Nanobody substitutions against an MJ1316 domain protein

The target is the MJ1316 RNA cyclic group end recognition domain-containing protein from a Candidatus Woesearchaeota archaeon.

Target sequence: MQTIRELLNKIRWDKKENPKEYTIGYLDRVKNRIIKLPLDELEELKTADFSFTIYDEQGHSHQIPFHRIKRVWKKNVLVWERKGLFLE

Starting nanobody, numbered sequentially: QVQLVESGGGLVQPGGSLRLSCAASGFTFEDYRMNWYRQVPGQGLEWVTSIFLSGRTLYADSVKGRFTVSRDNPKSTVSLQMNSLKPEDTGVYYCMAFRVFSPENKHWGQGTQVTVSS

Backbone model:
Amino acid sequence: MQTIRELLNKIRWDKKENPKEYTIGYLDRVKNRIIKLPLDELEELKTADFSFTIYDEQGHSHQIPFHRIKRVWKKNVLVWERKGLFLE
Amino acid sequence: QVQLVESGGGLVQPGGSLRLSCAASGFTFEDYRMNWYRQVPGQGLEWVTSIFLSGRTLYADSVKGRFTVSRDNPKSTVSLQMNSLKPEDTGVYYCMAFRVFSPENKHWGQGTQVTVSS
């Protein structure tokens, strides 16, 4: 079963993959909802830390752990989903 | 050959305006987030503004309301309109192209000098 880290590494390093085609859905604990983010709008991918960073609307950086990523779409087709966590 | 060339710098009085331009070649411009950084004398490199592939913009607090970034994908250019300039804005302004999912994820220009002085 492919992990989110393995999927993001594939997208990062596989020359056949185009990051512009991907969207991630992650849990925003402050808003308590899933936020969709185009993959090319990340500030940074910190694979060794199992996290990514984004900018908020004030320009401040926020580090989000990979376990908050719940879904990934490629060209609007679901290609990865975190299993068995209906309470998240 | 990847190239970023900044232009439009110069000497301006406080309260004045300048428009910087960055011309890009040798890469697929529309795939990159475009950024402006500046190096202020006696300080390190400071992020100024970014414009994303979508057209979304972000600004450092020190320039919000005074600077406006824009991009023209057909012309492979990014521009920085700088209004209400202050002596603290003096520095060398660099254009930087960034792509988060690339081994060579940053390309830098050579810089253009902006001097705000009476």

All structures and binding effects here are computed, not measured.

The first design is F101N + P103W, in CDR3. F101 rests among the target's R12, P19, L39, L42 and L45, and P103 against its W13. Under these substitutions, the predicted interface becomes weaker, and the starting nanobody remains the baseline. The variant cannot be placed reliably. A small polar asparagine probably suits the largely hydrophobic pocket poorly, though the bulky tryptophan may also matter.

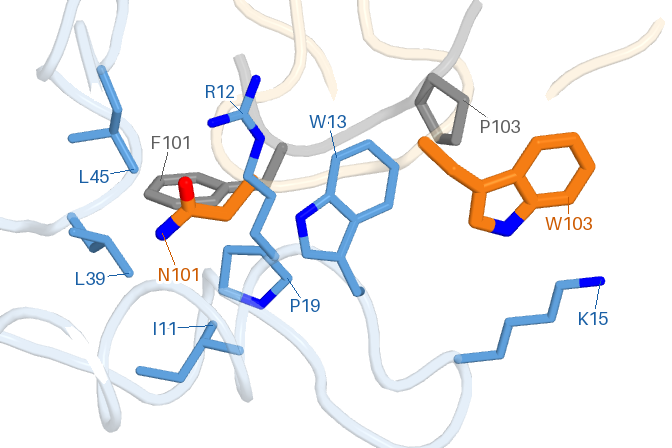
F101N + P103W near the target's R12, W13, P19, L39 and L45, with old side chains gray, new ones orange and target residues blue. Throughout, dashed lines are the polar contacts of just the one model drawn; only those that persist from model to model count as bonds in the text.

Next is R33S + R56S. R33 in CDR1 hydrogen-bonds to the target's backbone at L42, and R56 in CDR2 does so at Y55. With both serines in place, predicted binding falls, so neither is kept. No dependable pose emerges, and serine is probably too short to supply these bonds.

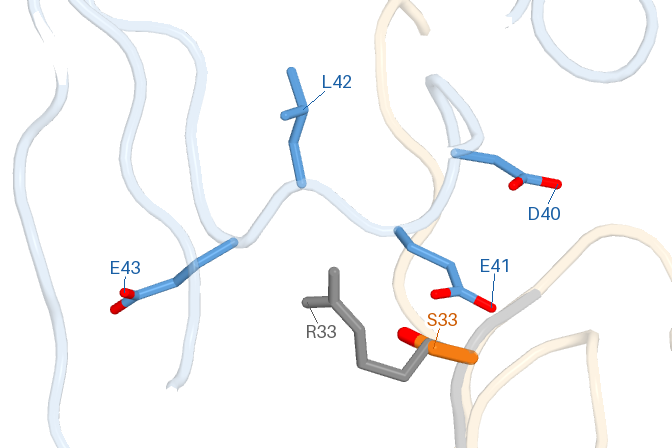
R33S, laid onto the baseline pose, beside the target's D40, E41, L42 and E43.

F52L + F101M replaces the CDR2 ring touching the target's E41 and the CDR3 ring in its pocket. The modelled interaction benefits greatly, and this becomes the baseline. L52 meets the target's Y55, while M101 adds I11 to the pocket contacts and gives up L42. The binder's R33 gains a hydrogen bond to Y55, and R56 bonds to the backbone of D56 and E57, although S54 loses its bond to E41. More flexible hydrophobic side chains may seat the loops better, but neither substitution is isolated.

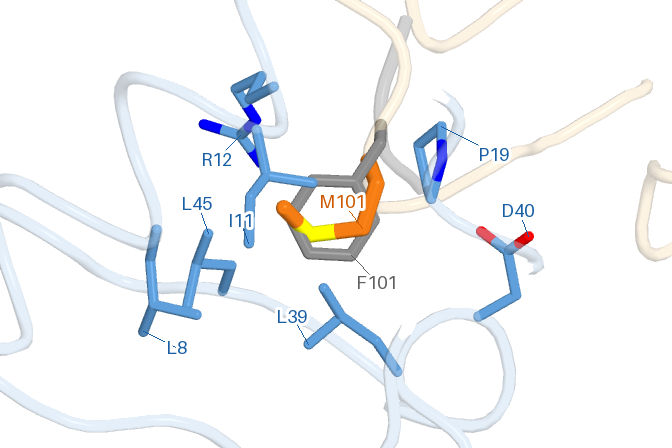
F101M among the target's I11, R12, P19, L39 and L45.

R56L + L58S changes two CDR2 residues: R56 bonds to the target's backbone at D56 and E57, and L58 leans on its Y55. The pair renders the binder much less sticky in the prediction and is dropped. The pose is uncertain, but leucine cannot donate arginine's side-chain hydrogen bonds, a plausible cost.

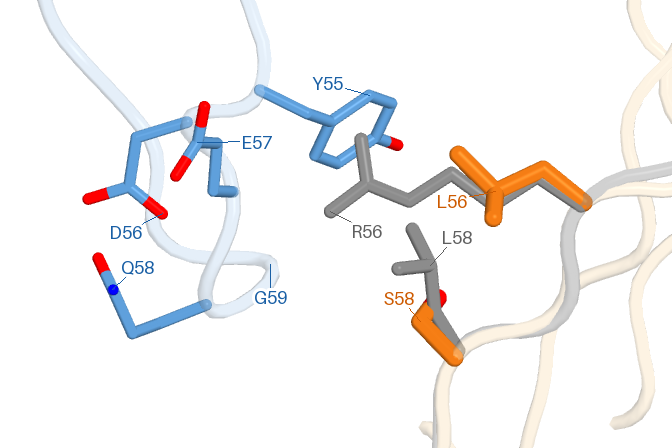
R56L + L58S, laid onto the baseline pose, along the target's Y55 to G59.

In L52M + N105K, the old leucine contacts the target's Y55, and the CDR3 asparagine grazes its R12. The computed interface becomes weaker, and the baseline stands. M52 touches E41 instead, and K105 finds no lasting partner. The binder's S54 regains its bond to E41, but R33 loses Y55 and R56 loses E57. A looser hold around Y55 may explain the decline.

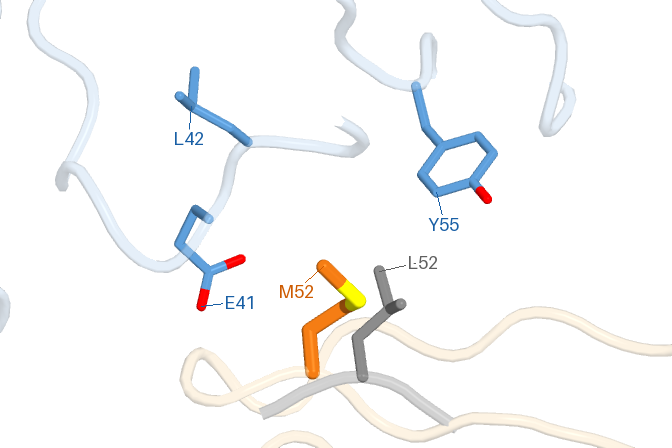
L52M beside the target's E41, L42 and Y55.

L53F + R99G alters a CDR2 leucine that brushes the target's D40 and a CDR3 arginine that forms a salt bridge with it. Predicted binding falls sharply, and both are discarded. No reliable pose results. Glycine removes the charge pairing and may loosen the loop, though the added ring could contribute.

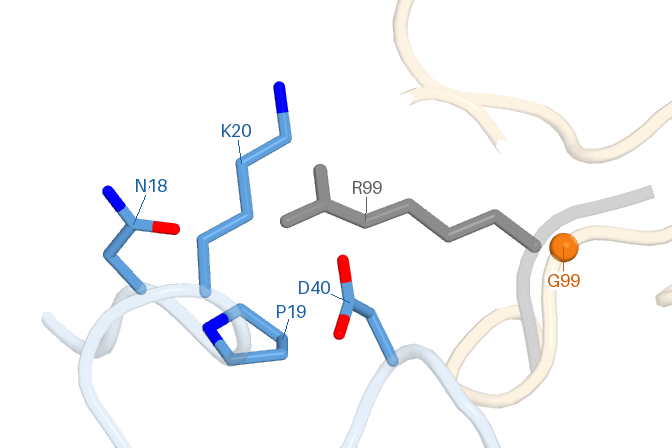
R99G near the target's P19, K20 and D40.

L53Y + N105K changes residues with only light contacts, to the target's D40 and R12 respectively. The modelled interaction suffers badly, leaving the baseline unchanged. Y53 lies against D40, and K105 again has no steady partner. The binder's L52 moves from Y55 to E41, while R33 loses Y55 and R56 loses E57. Both K105 designs show these losses, so the tyrosine need not be their cause.

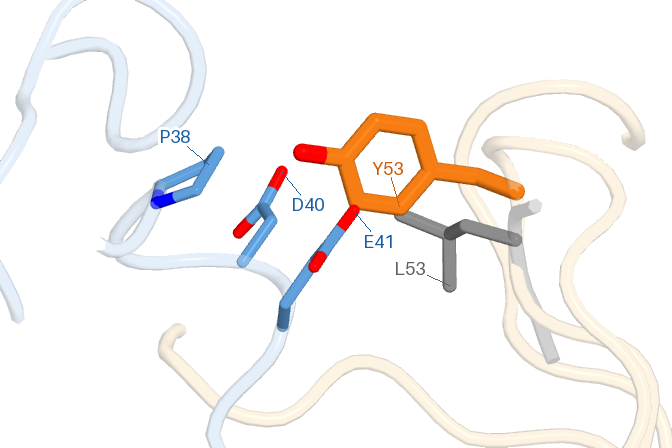
L53Y beside the target's P38, D40 and E41.

L52K + S102Y replaces the leucine against the target's Y55 and a CDR3 serine that skims its R12. This is predicted to make the binder far less sticky, and it is set aside. The binding mode is unresolved. Burying a charge at 52 or crowding the loop at 102 could be responsible.

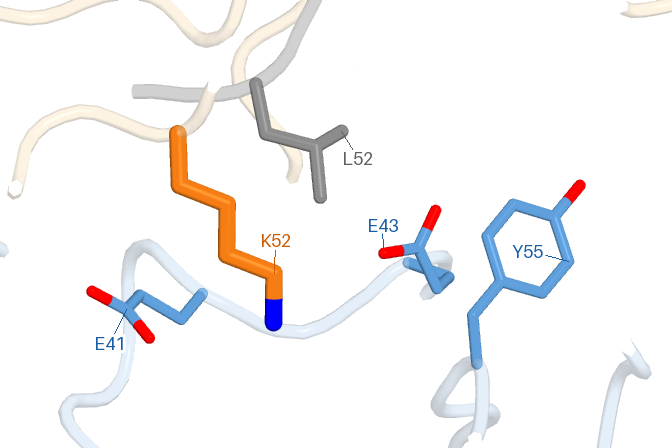
L52K near the target's E41, E43 and Y55.

The next design is L53P + F98N + S102R + E104N. L53, F98 and S102 lightly touch the target's D40, E43 and R12 respectively, and E104 has no steady contact. The predicted interface becomes stronger, and all four enter the baseline. R102 hydrogen-bonds to the target's backbone at I11, R12 and E17 and rests on P19. P53 grazes D40 and E41, N104 grazes W13, and N98 makes no lasting contact. The binder's S54 now bonds to E41 through side chain and backbone, while R33 loses E43 and R56 loses E57. Arginine's reach to the backbone at a target helix end plausibly helps, though the credit cannot be divided.

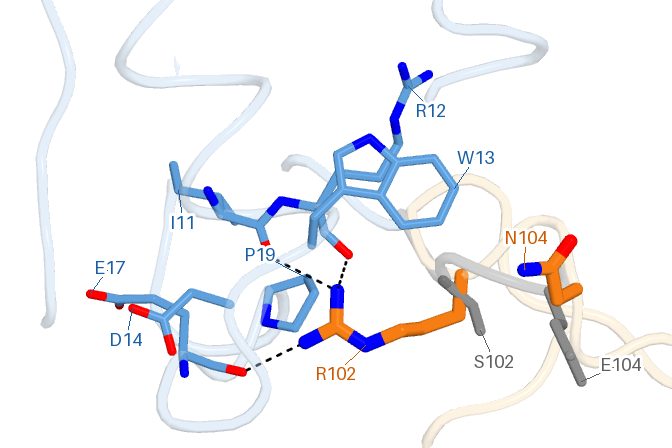
S102R + E104N near the target's I11, R12, W13, E17 and P19.

L52F + R99N + M101F + P103S changes the residues touching, in order, the target's E41 and Y55, its D40, its hydrophobic pocket, and its R12 and W13. Computed binding falls steeply, and the baseline is retained. The pose shifts, with the binder's W47 reaching G59 and R56 pairing with E41. F52 touches only E41, and N99 and S103 lose steady contact. F101 still fills the pocket, so the lost salt bridge and lost contacts with W13 and Y55 are likelier causes.

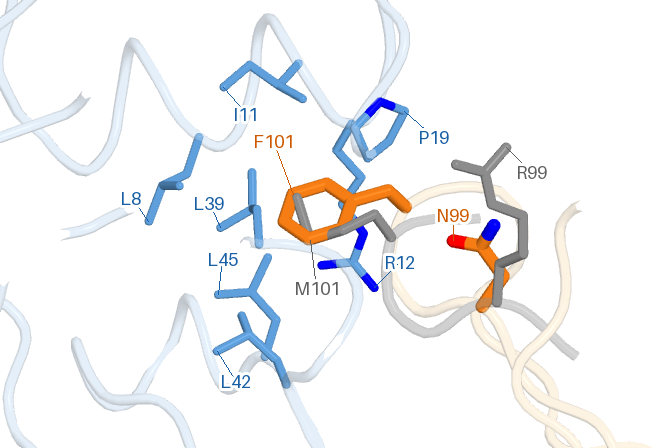
M101F + R99N, with the target's I11, R12, P19, L39, L42 and L45.

R99W + R102I replaces the arginine paired with the target's D40 and the one bonded to its backbone around R12. The predicted interaction suffers greatly, and neither is adopted. The pose shifts here too: W99 has no stable partner, I102 only brushes R12, and the binder's R33 and L52 lose Y55. Hydrophobic bulk apparently cannot replace these polar anchors.

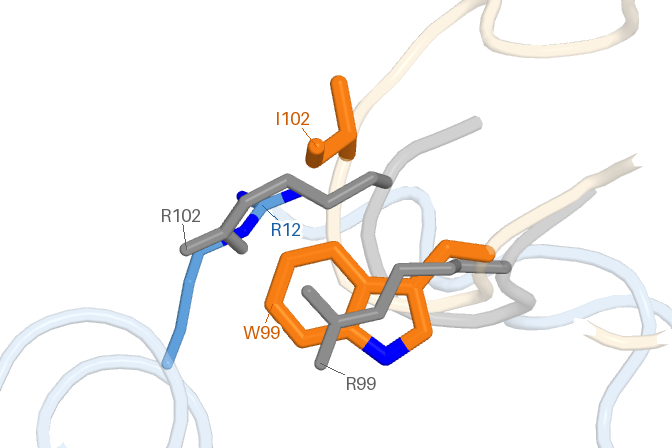
R102I + R99W near the target's R12, with the old binder laid onto the new pose.

In V100H + R102Y, the CDR3 valine sits against the target's D40, L42 and E44, and the arginine bonds to its I11, R12 and E17 backbone. The pair leaves the modelled binder much less sticky and is rejected. No trustworthy pose is found. Histidine may crowd the valine's site, and tyrosine is unlikely to reproduce arginine's hydrogen bonding.

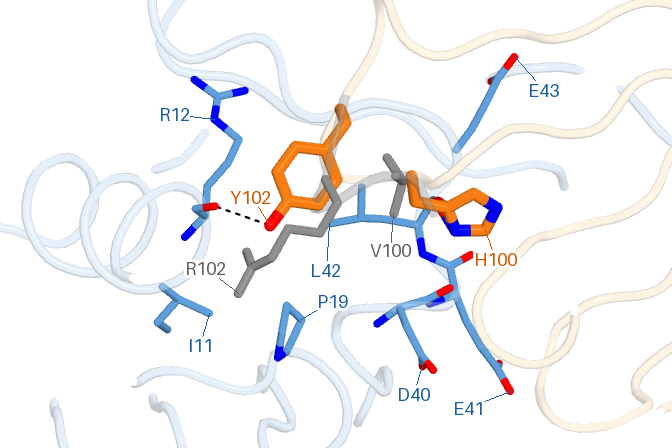
V100H + R102Y near the target's I11, R12, P19, D40 and L42.

S54N + V100R changes the CDR2 serine bonded to the target's E41, along with the same valine. The predicted interface becomes far weaker, so the baseline holds. The variant has no well-defined placement. Although the nearby target surface is acidic, arginine may be too large here, or asparagine may disturb the close fit to E41.

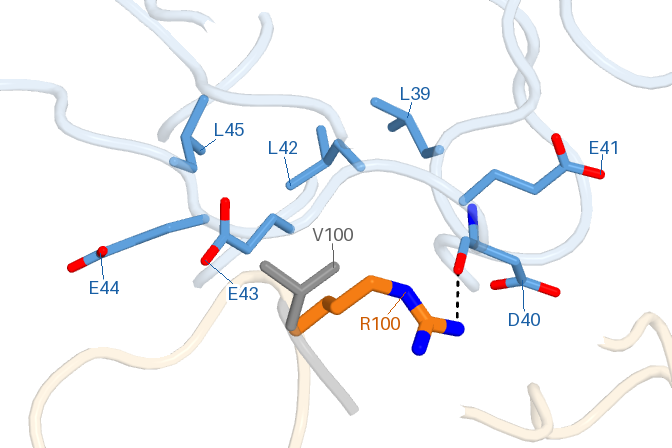
V100R along the target's L39 to L45.

L58S + N105D replaces a leucine against the target's Y55 and an asparagine that now has no steady contact. Predicted binding rises, and this becomes the baseline. S58 keeps the Y55 contact, reaches G59 and hydrogen-bonds to its backbone, while D105 has no lasting partner. The binder's R33 trades its Y55 bond for the E43 backbone, and R56 lies along D56 and E57 but loses its D56 bond. A small hydroxyl seems to suit this strand, though D105 could act indirectly. This also points to R56L as the likelier liability in R56L + L58S.

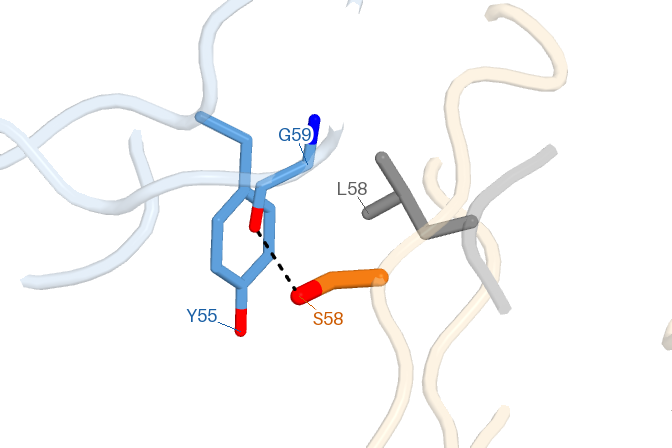
L58S beside the target's Y55 and G59.

R56V + T57L + V100Y + M101Y spans CDR2 and CDR3. R56 holds the target's Y55 to E57, T57 grazes its G59, V100 meets D40, L42 and E44, and M101 fills the pocket. The computed interaction suffers heavily, and none is kept. The pose is unreliable, so the cause is unclear, but valine lacks arginine's hydrogen bonding and two tyrosines may overfill their sites.

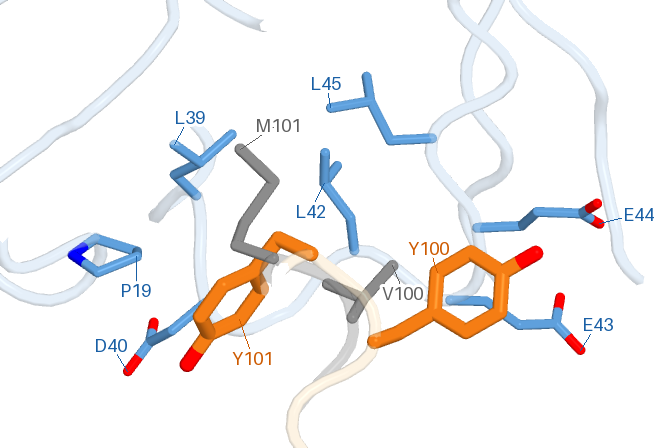
M101Y + V100Y near the target's P19, L39, D40, L42, E44 and L45.

R99I + R102Q replaces the arginines that engage the target's D40 and its I11, R12 and E17 backbone. The binder is predicted to be far less sticky, and the baseline stays. No convincing pose forms. Isoleucine cannot make the salt bridge, and glutamine, though polar, lacks arginine's length and charge.

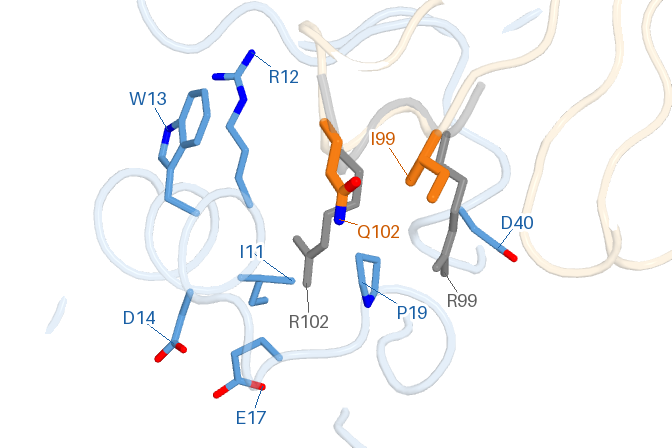
R102Q + R99I near the target's I11, R12, E17, P19 and D40.

The best design carries F52L + L53P + L58S + F98N + F101M + S102R + E104N + N105D. Its predicted binding is far better than that of the start, with moderate confidence in the interface.

Final sequence: QVQLVESGGGLVQPGGSLRLSCAASGFTFEDYRMNWYRQVPGQGLEWVTSILPSGRTSYADSVKGRFTVSRDNPKSTVSLQMNSLKPEDTGVYYCMANRVMRPNDKHWGQGTQVTVSS

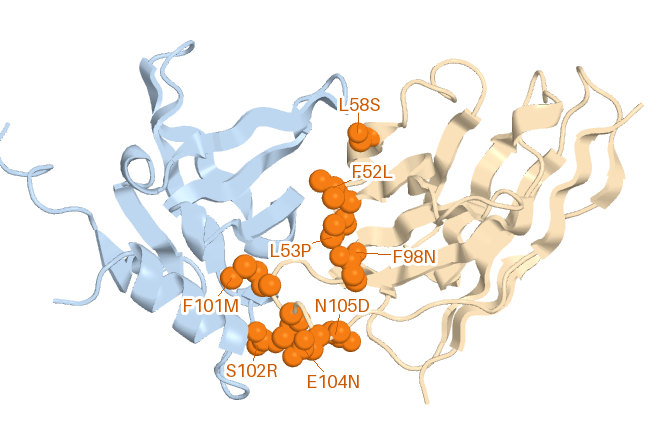
The final complex, with the target pale blue, the binder pale orange and side chains that differ from the start as orange spheres.

Since substitutions always come in groups, single-position preferences are inferences. In CDR3, the predictions favor a hydrophobic residue at 101, with methionine in the best design, for the target's I11, R12, P19, L39 and L45 pocket. Around it they favor compact V100, P103 against W13, R99 for the D40 salt bridge and R102 for the I11, R12 and E17 backbone.

In CDR2, they favor L52 between the target's E41 and Y55, a small hydrogen-bonding S54 at E41, long R56 along Y55 to E57, and S58 at the G59 backbone. CDR1 adds D31, paired with the target's K20, and R33, bonded to its E43 backbone.

The predictions disfavor designs that remove the arginines at 33, 56, 99 or 102, enlarge 100, put asparagine or tyrosine at 101, place a ring such as phenylalanine or tyrosine at 53, or introduce lysine at 52 or 105.